# Reading a nanobody interface on RcsB

The binder covered a patch of RcsB, a response regulator from Enterobacteriaceae, where beta strands run between helices and loops. This surface mixes valine and leucine side chains with acidic and basic groups and accessible backbone. The binder was a nanobody of 126 residues, which reached it through three loops, CDR1, CDR2 and CDR3.

Target sequence: MNNMNVIIADDHPIVLFGIRKSLEQIEWVNVVGEFEDSTALINNLPKLDAHVLITDLSMPGDKYGDS

Starting nanobody: QVQLQESGGGLVQAGGSLTLSCAVSGLTLSRYFMGWFRQAPGKEREFVAAINYSGSNTYYTDSVKGRFTISRDNAKNTVFLQMNSLKPEDTAVYYCAAVRRLSDGGLSDPDEYDYWGQGTQVTVSS

Predicted complex (target, then binder):
Amino acid sequence: MNNMNVIIADDHPIVLFGIRKSLEQIEWVNVVGEFEDSTALINNLPKLDAHVLITDLSMPGDKYGDS
Amino acid sequence: QVQLQESGGGLVQAGGSLTLSCAVSGLTLSRYFMGWFRQAPGKEREFVAAINYSGSNTYYTDSVKGRFTISRDNAKNTVFLQMNSLKPEDTAVYYCAAVRRLSDGGLSDPDEYDYWGQGTQVTVSS
């Protein structure tokens, strides 16, 4: 059975915690990264073999407005 | 209980080789990033190598590239560090570490890792 590798990103830690806890209830989903900073997200993306990215498009950082 | 146990350390002459092992219990290794760190006396713990959960990507600090190889055997719940062409500056206590998922600090930040072994001493004589 193939797991779905998911990255989550949001500049609010409480939102990240809530999303992760919801996703952890889905046994075929694997949260492989969670990021508050868009630069850190971009720098780590190649390391993660992720299938899905869940992000807030208004997230502040170096890439505000482009994400 | 999660437990990480390093082994394979010892005394070796410069130019020699050692293989470190990290036996893991209490977690399913295939869902974890694994790393090796080292700490020499009087220095901060430094990143050596890391491997993602599938083994498809490996990462090394510059001073060990081409000499050290990290690998994993998920069926045996074990991570390895093959150390070749050892130098006196490689002398340190070596720690394995595990984390379920990455965050802003990335693979090289020891604060990213949730679980740590007790360490194994590697001493390289000149």

Residues are numbered sequentially along each chain, without an antibody numbering scheme, and every substitution was made in the binder. All structures and effects on binding described here came from computation, and none was measured.

## 1. Y53A and R101K

With Y53A and R101K, the complex was predicted to be more loosely bound than the starting design, which was retained. Binder Tyr53, in CDR2, had packed against target Asn5 and Val32 and hydrogen-bonded to Asn5 and the Asp49 backbone. Binder Arg101, in CDR3, had formed a salt bridge with target Glu24 and a hydrogen bond to the Val31 backbone.

Alanine removes the ring, while lysine keeps the charge but offers fewer hydrogen-bonding options. The variant could not be placed reliably on the target, and either change may have been responsible.

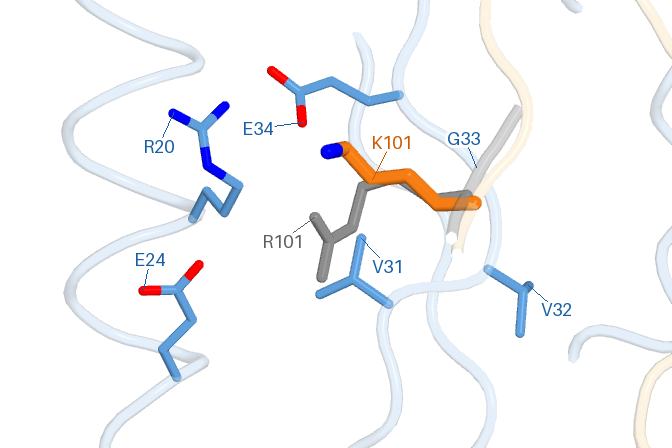
R101K beside target Arg20, Glu24 and Val31 to Glu34, with the old side chain in gray, the new one in orange and target residues in blue. The close-ups each come from a single predicted structure, whose polar contacts are dashed; the description keeps to bonds found in a majority of the models.

## 2. R101M and D104G

For R101M with D104G, the computed verdict was strongly unfavorable, and both were dropped. Methionine lacks the charge that had paired binder Arg101 with target Glu24. Glycine removed the side chain of binder Asp104, which had hydrogen-bonded to the backbone of target Glu36 and Asp37. With no trustworthy model of the complex, the two effects could not be separated.

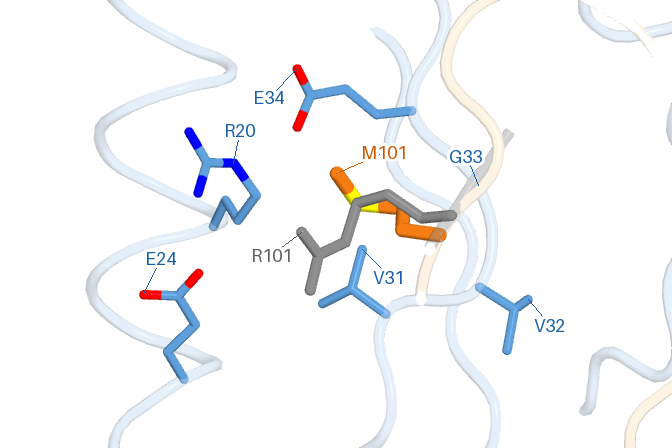
R101M with target Arg20, Glu24 and Val31 to Glu34.

## 3. R101F

The R101F variant lost a great deal of predicted affinity and was discarded. Its placement was uncertain too, but this time one substitution accounted for the result. Binder Arg101 had lain against target Arg20, Val31, Val32 and Glu34 while making its polar bonds. A phenyl ring can pack but cannot supply those bonds, so arginine's reach and polar tip probably outweighed any repulsion from target Arg20.

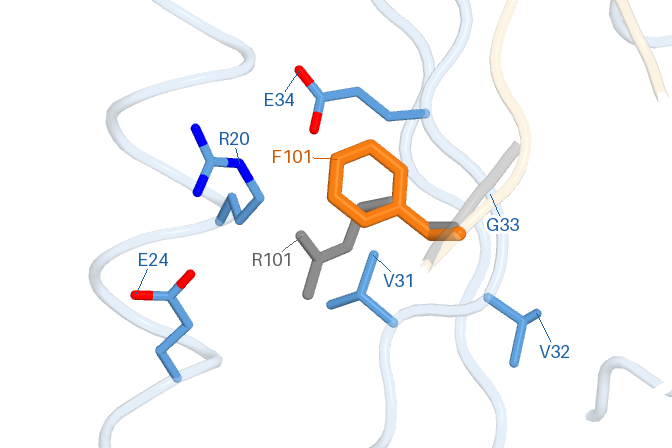
R101F with target Arg20, Glu24 and Val31 to Glu34.

## 4. Y59L

Y59L left predicted binding about as it was, and the starting design stayed in place. Binder Tyr59, in CDR2, had rested against target Lys47, which leucine only grazed. Binder Asn57 gained packing on Lys47 and a hydrogen bond to the target Pro46 backbone, perhaps making up the difference.

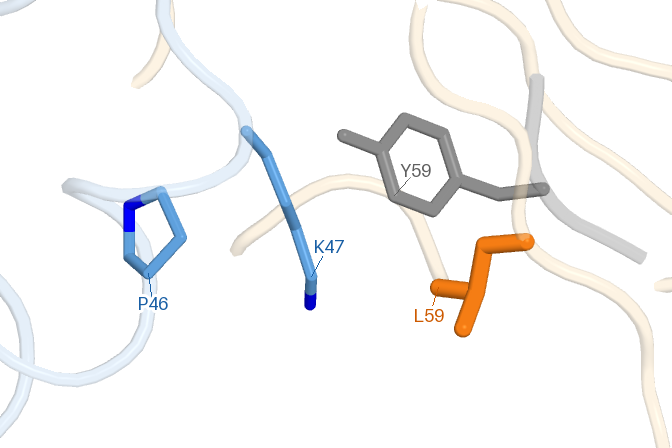
Y59L with target Pro46 and Lys47.

## 5. N52R and S103R

N52R and S103R together made predicted binding stronger, giving a new best design. In CDR2, binder Asn52 had hydrogen-bonded to target Asp49, whereas arginine lay against it without a salt bridge. In CDR3, serine and arginine at position 103 both only brushed target Glu34, Phe35 and Asn44.

Binder Tyr53 gained packing on target Asp49, and binder Leu102 on target Asn44 and Lys47. The benefit may have come through these neighbors, but neither substitution could be credited alone.

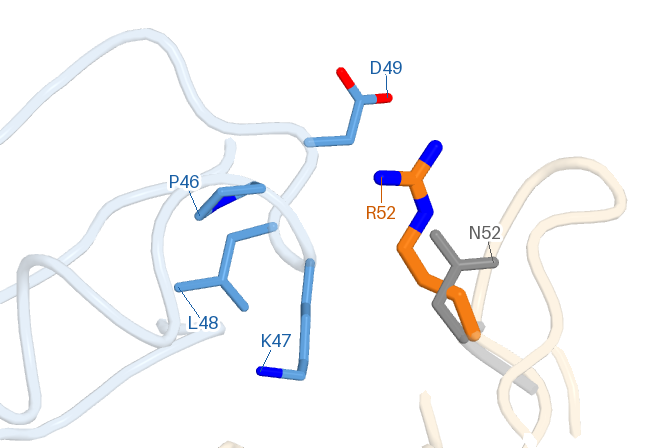
N52R with target Pro46, Lys47, Leu48 and Asp49.

## 6. R52S and L107D

Placed in the best design so far, R52S and L107D seemed highly favorable to predicted binding, and both were carried forward with Arg103. Binder Ser52 restored a hydrogen bond to target Asp49. In CDR3, binder Leu107 had only packed on target Lys47, and aspartate kept that contact while adding a salt bridge.

Binder Tyr53 also exchanged contacts with target Asp49 for a hydrogen bond to the Val32 backbone and packing on Leu48. Both new side chains plausibly suited their charged partners, although their shares of the gain were unknown.

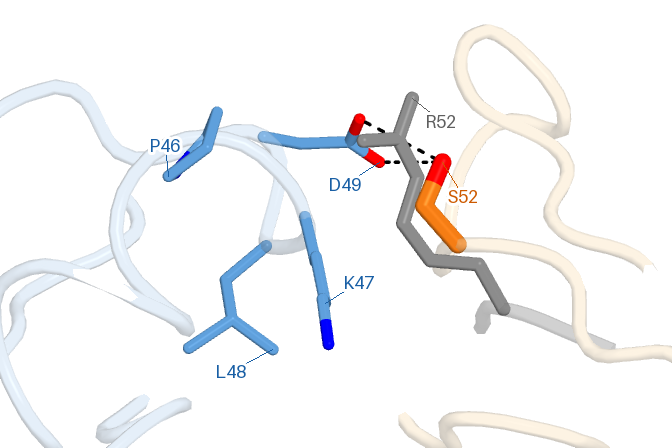
R52S with target Pro46, Lys47, Leu48 and Asp49.

## 7. D107Q

With D107Q, the modelled complex seemed more loosely bound, so aspartate stayed. Binder Gln107 still packed on target Lys47, but a hydrogen bond replaced the salt bridge. Glutamine is both neutral and one carbon longer than aspartate, and this comparison alone could not tell which difference mattered.

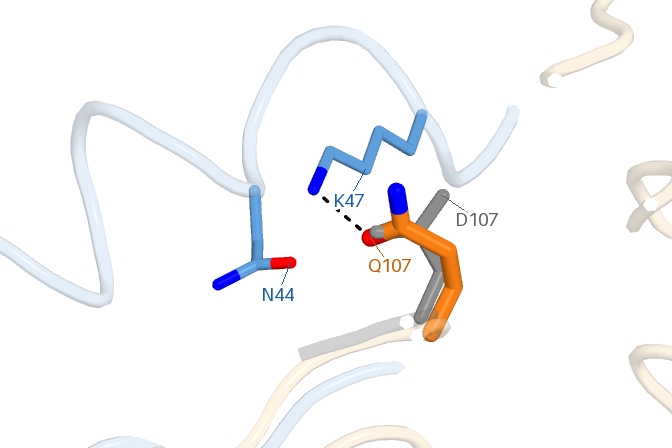
D107Q with target Asn44 and Lys47.

## 8. S52R and Y53R

The predicted verdict on S52R with Y53R was strongly unfavorable, and neither was kept. Binder Arg52 lay against target Lys47 and gave up serine's hydrogen bond to Asp49. Binder Arg53 reached target Asn5 and Asn30 and still touched Val32, but lost tyrosine's Leu48 packing and its bonds to Val32 and Asp49.

Binder Ser54 also lost a backbone bond to target Asp49, suggesting that the loop's hold on this residue had been disturbed. Arginine at position 52 had appeared in an improved design earlier, so it could not simply take the blame.

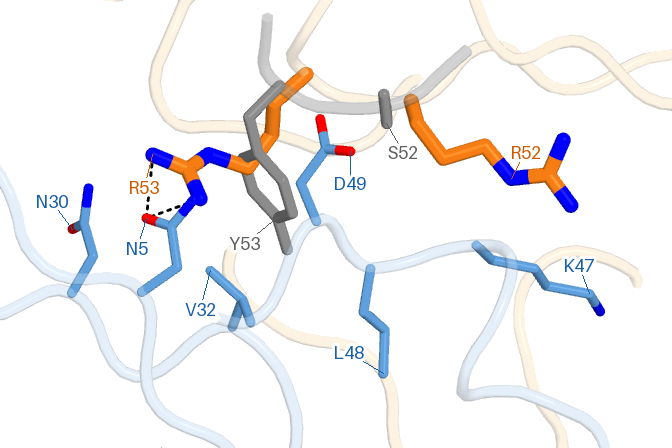
S52R and Y53R with target Asn5, Asn30, Val32, Lys47, Leu48 and Asp49.

## 9. R31Y and L102M

The variant carrying R31Y and L102M lost predicted affinity and was set aside. In CDR1, binder Arg31 had hydrogen-bonded to the target Glu27 backbone, whereas tyrosine packed on Asn3. Binder Met102 kept leucine's backbone bonds to target Val32 and Glu34 and its contact with Leu48, adding Phe35 and Asn44. Next door, binder Arg101 lost its bond to the target Val31 backbone. The added packing apparently did not repay the lost hydrogen bonds.

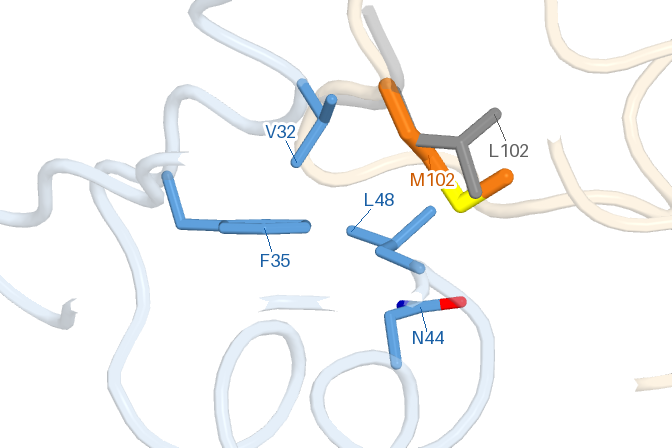
L102M with target Val32, Phe35, Asn44 and Leu48.

## 10. D107N

D107N left predicted binding essentially unchanged, and the best design so far kept aspartate. Binder Asn107 packed on target Lys47 and hydrogen-bonded to it in place of the salt bridge. Glutamine had made the same kinds of contact yet fared worse, so a short polar side chain seemed to matter more here than a negative charge.

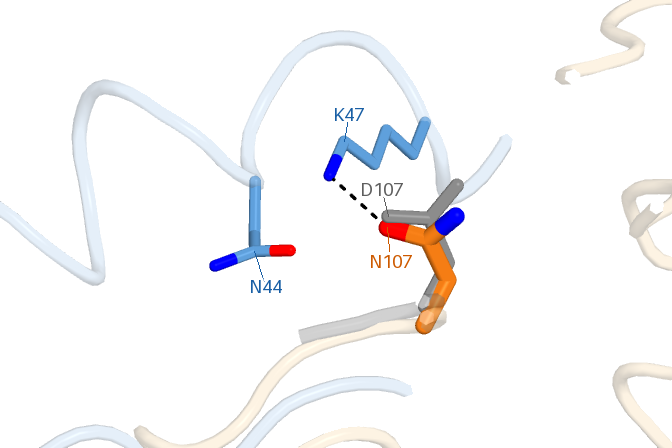
D107N with target Asn44 and Lys47.

## 11. Y53M and R101Y

Y53M and R101Y made predicted binding much weaker and were rejected. Binder Met53 retained only the packing on target Val32. Binder Tyr101 hydrogen-bonded to target Arg20, but lost the Glu24 salt bridge and the bond to the Val31 backbone. Binder Arg31 also let go of target Glu27. The result agreed with R101F, though the change at position 53 may have contributed.

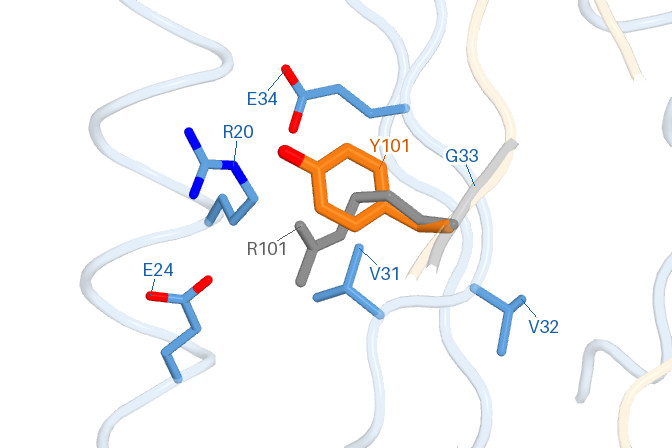
R101Y with target Arg20, Glu24 and Val31 to Glu34.

## 12. F33M and S54G

In the best design so far, F33M and S54G seemed highly unfavorable to computed binding, and neither was adopted. Binder Phe33, in CDR1, had packed on target Lys47 and Leu48, which methionine hardly reached. Binder Gly54 kept the backbone hydrogen bond to target Asp49 but lacked the hydroxyl with which serine had made another. Either loss, or glycine's flexibility, could have loosened the fit.

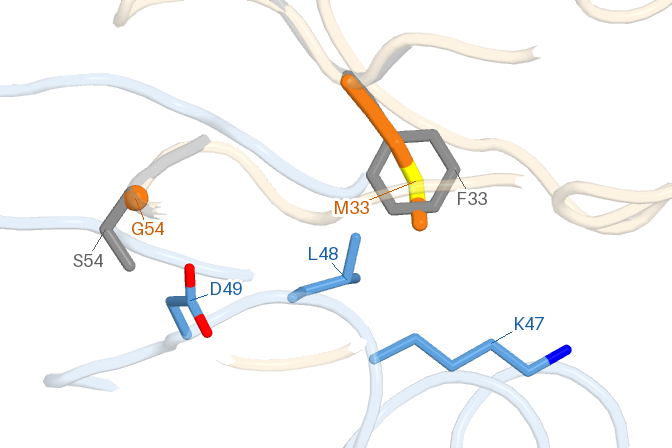
F33M and S54G with target Lys47, Leu48 and Asp49.

## 13. Y59W and R100K

With Y59W and R100K, the modelled complex seemed about as tightly bound, and the pair was not carried forward. Binder Trp59 packed on target Pro46 and Lys47 but lost the bond that tyrosine by then made to the Pro46 backbone. In CDR3, binder Arg100 had hydrogen-bonded to target Asn30, while lysine only skimmed Val31 and Val32. Those bonds were either dispensable or offset by the new packing.

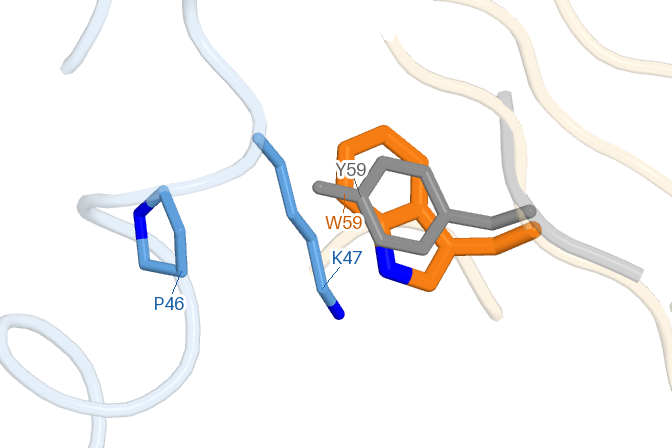
Y59W with target Pro46 and Lys47.

## 14. Y59Q

For Y59Q, the computed verdict was favorable, and it became the best design so far. Binder Gln59 kept the packing on target Lys47 without tyrosine's bond to the Pro46 backbone. Binder Asn57 gained contact with that lysine, while binder Phe33 lost it. These exchanges did not clearly explain the gain, but an aromatic ring appeared unnecessary at position 59.

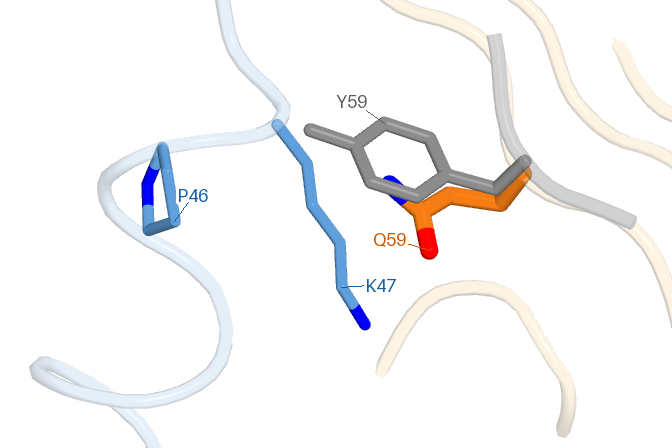
Y59Q with target Pro46 and Lys47.

## 15. R103E and G106L

The variant with R103E and G106L lost much of its predicted affinity and was dropped. Binder Arg103 had only lightly touched target Glu34, Phe35 and Asn44, and binder Gly106 had just reached Asn44. No dependable arrangement of the complex emerged. Glutamate may have been repelled by target Glu34, or leucine may have hindered a CDR3 shape that glycine allowed, but the earlier contacts could not decide this.

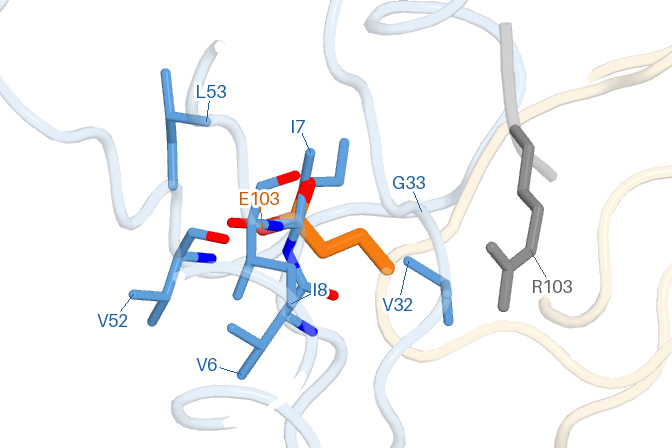
R103E laid onto the earlier design's pose, with target Val6 to Ile8, Val32, Gly33, Val52 and Leu53.

## 16. R100H and L102Y

The predicted effect of R100H and L102Y was to weaken binding greatly, so both were discarded. Binder Arg100 had made only glancing contact with target Asn30 to Val32. Binder Leu102 had packed on target Phe35 and Leu48 while its backbone paired with Val32 and Glu34. A larger ring might have crowded that site, but the variant's position on the target was uncertain, and histidine could also have contributed.

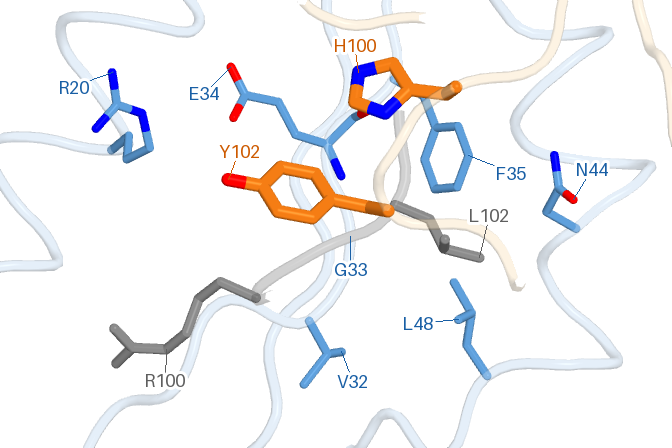
R100H and L102Y with target Arg20, Val32 to Phe35, Asn44 and Leu48.

## 17. Q59E and L102N

Q59E and L102N made predicted binding much weaker, and neither was retained. Binder Glu59 added a salt bridge to target Lys47, while binder Asp107 lost its packing on that lysine. Binder Asn102 kept the backbone pairing and the contact with target Leu48 but no longer touched Phe35. A polar amide may have suited this hydrophobic site poorly, or the two acids may have competed for one lysine.

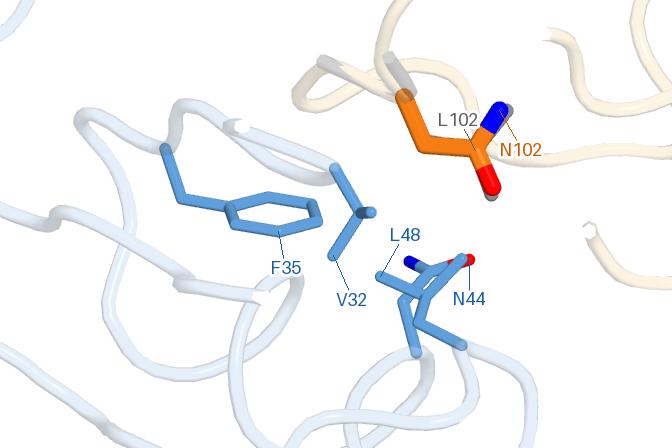
L102N with target Val32, Phe35, Asn44 and Leu48.

## What RcsB wants from a binder

The best design overall was design 14, which carried N52S, Y59Q, S103R and L107D relative to the start. Its interface was modelled with confidence, and its predicted binding was much stronger than that of the starting nanobody.

Final nanobody: QVQLQESGGGLVQAGGSLTLSCAVSGLTLSRYFMGWFRQAPGKEREFVAAISYSGSNTQYTDSVKGRFTISRDNAKNTVFLQMNSLKPEDTAVYYCAAVRRLRDGGDSDPDEYDYWGQGTQVTVSS

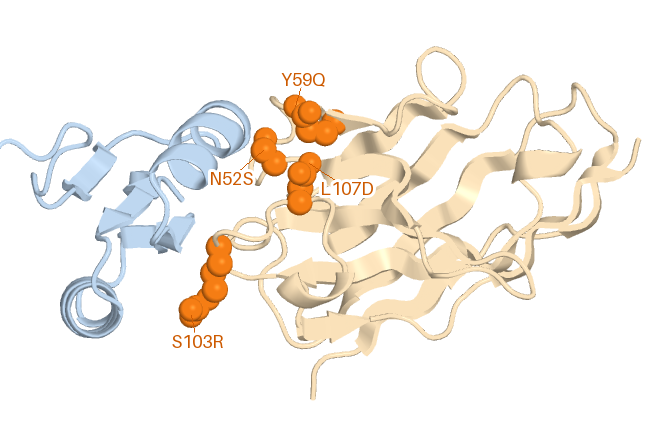
The whole final complex, with the target in pale blue, the binder in pale orange and side chains that differ from the start as orange spheres.

In CDR3, the predictions favored binder Arg101, which linked target Glu24 and the Val31 backbone, and a short polar residue at position 107, aspartate or asparagine, against target Lys47. The best design also kept binder Leu102, paired with the target strand and packed on Phe35 and Leu48, and binder Asp104, bonded to the backbone of target Glu36 and Asp37.

In CDR1 and CDR2, the predictions favored small polar side chains around target Asp49, supplied by binder Ser52, Ser54, Ser56 and Asn57. Binder Phe33 and Tyr53 covered target Leu48 with aromatic rings, and binder Arg31 held the target Glu27 backbone. Substitutions at these positions came only in pairs, so their individual roles remained inferences. Binder position 59 tolerated several side chains beside target Lys47, with glutamine preferred.

The predictions argued against replacing binder Arg101 or lengthening position 107 to glutamine and, less directly, against changing Leu102 or removing the aromatic rings at positions 33 and 53. They gave no support to adding packing or a salt bridge at the expense of these established contacts.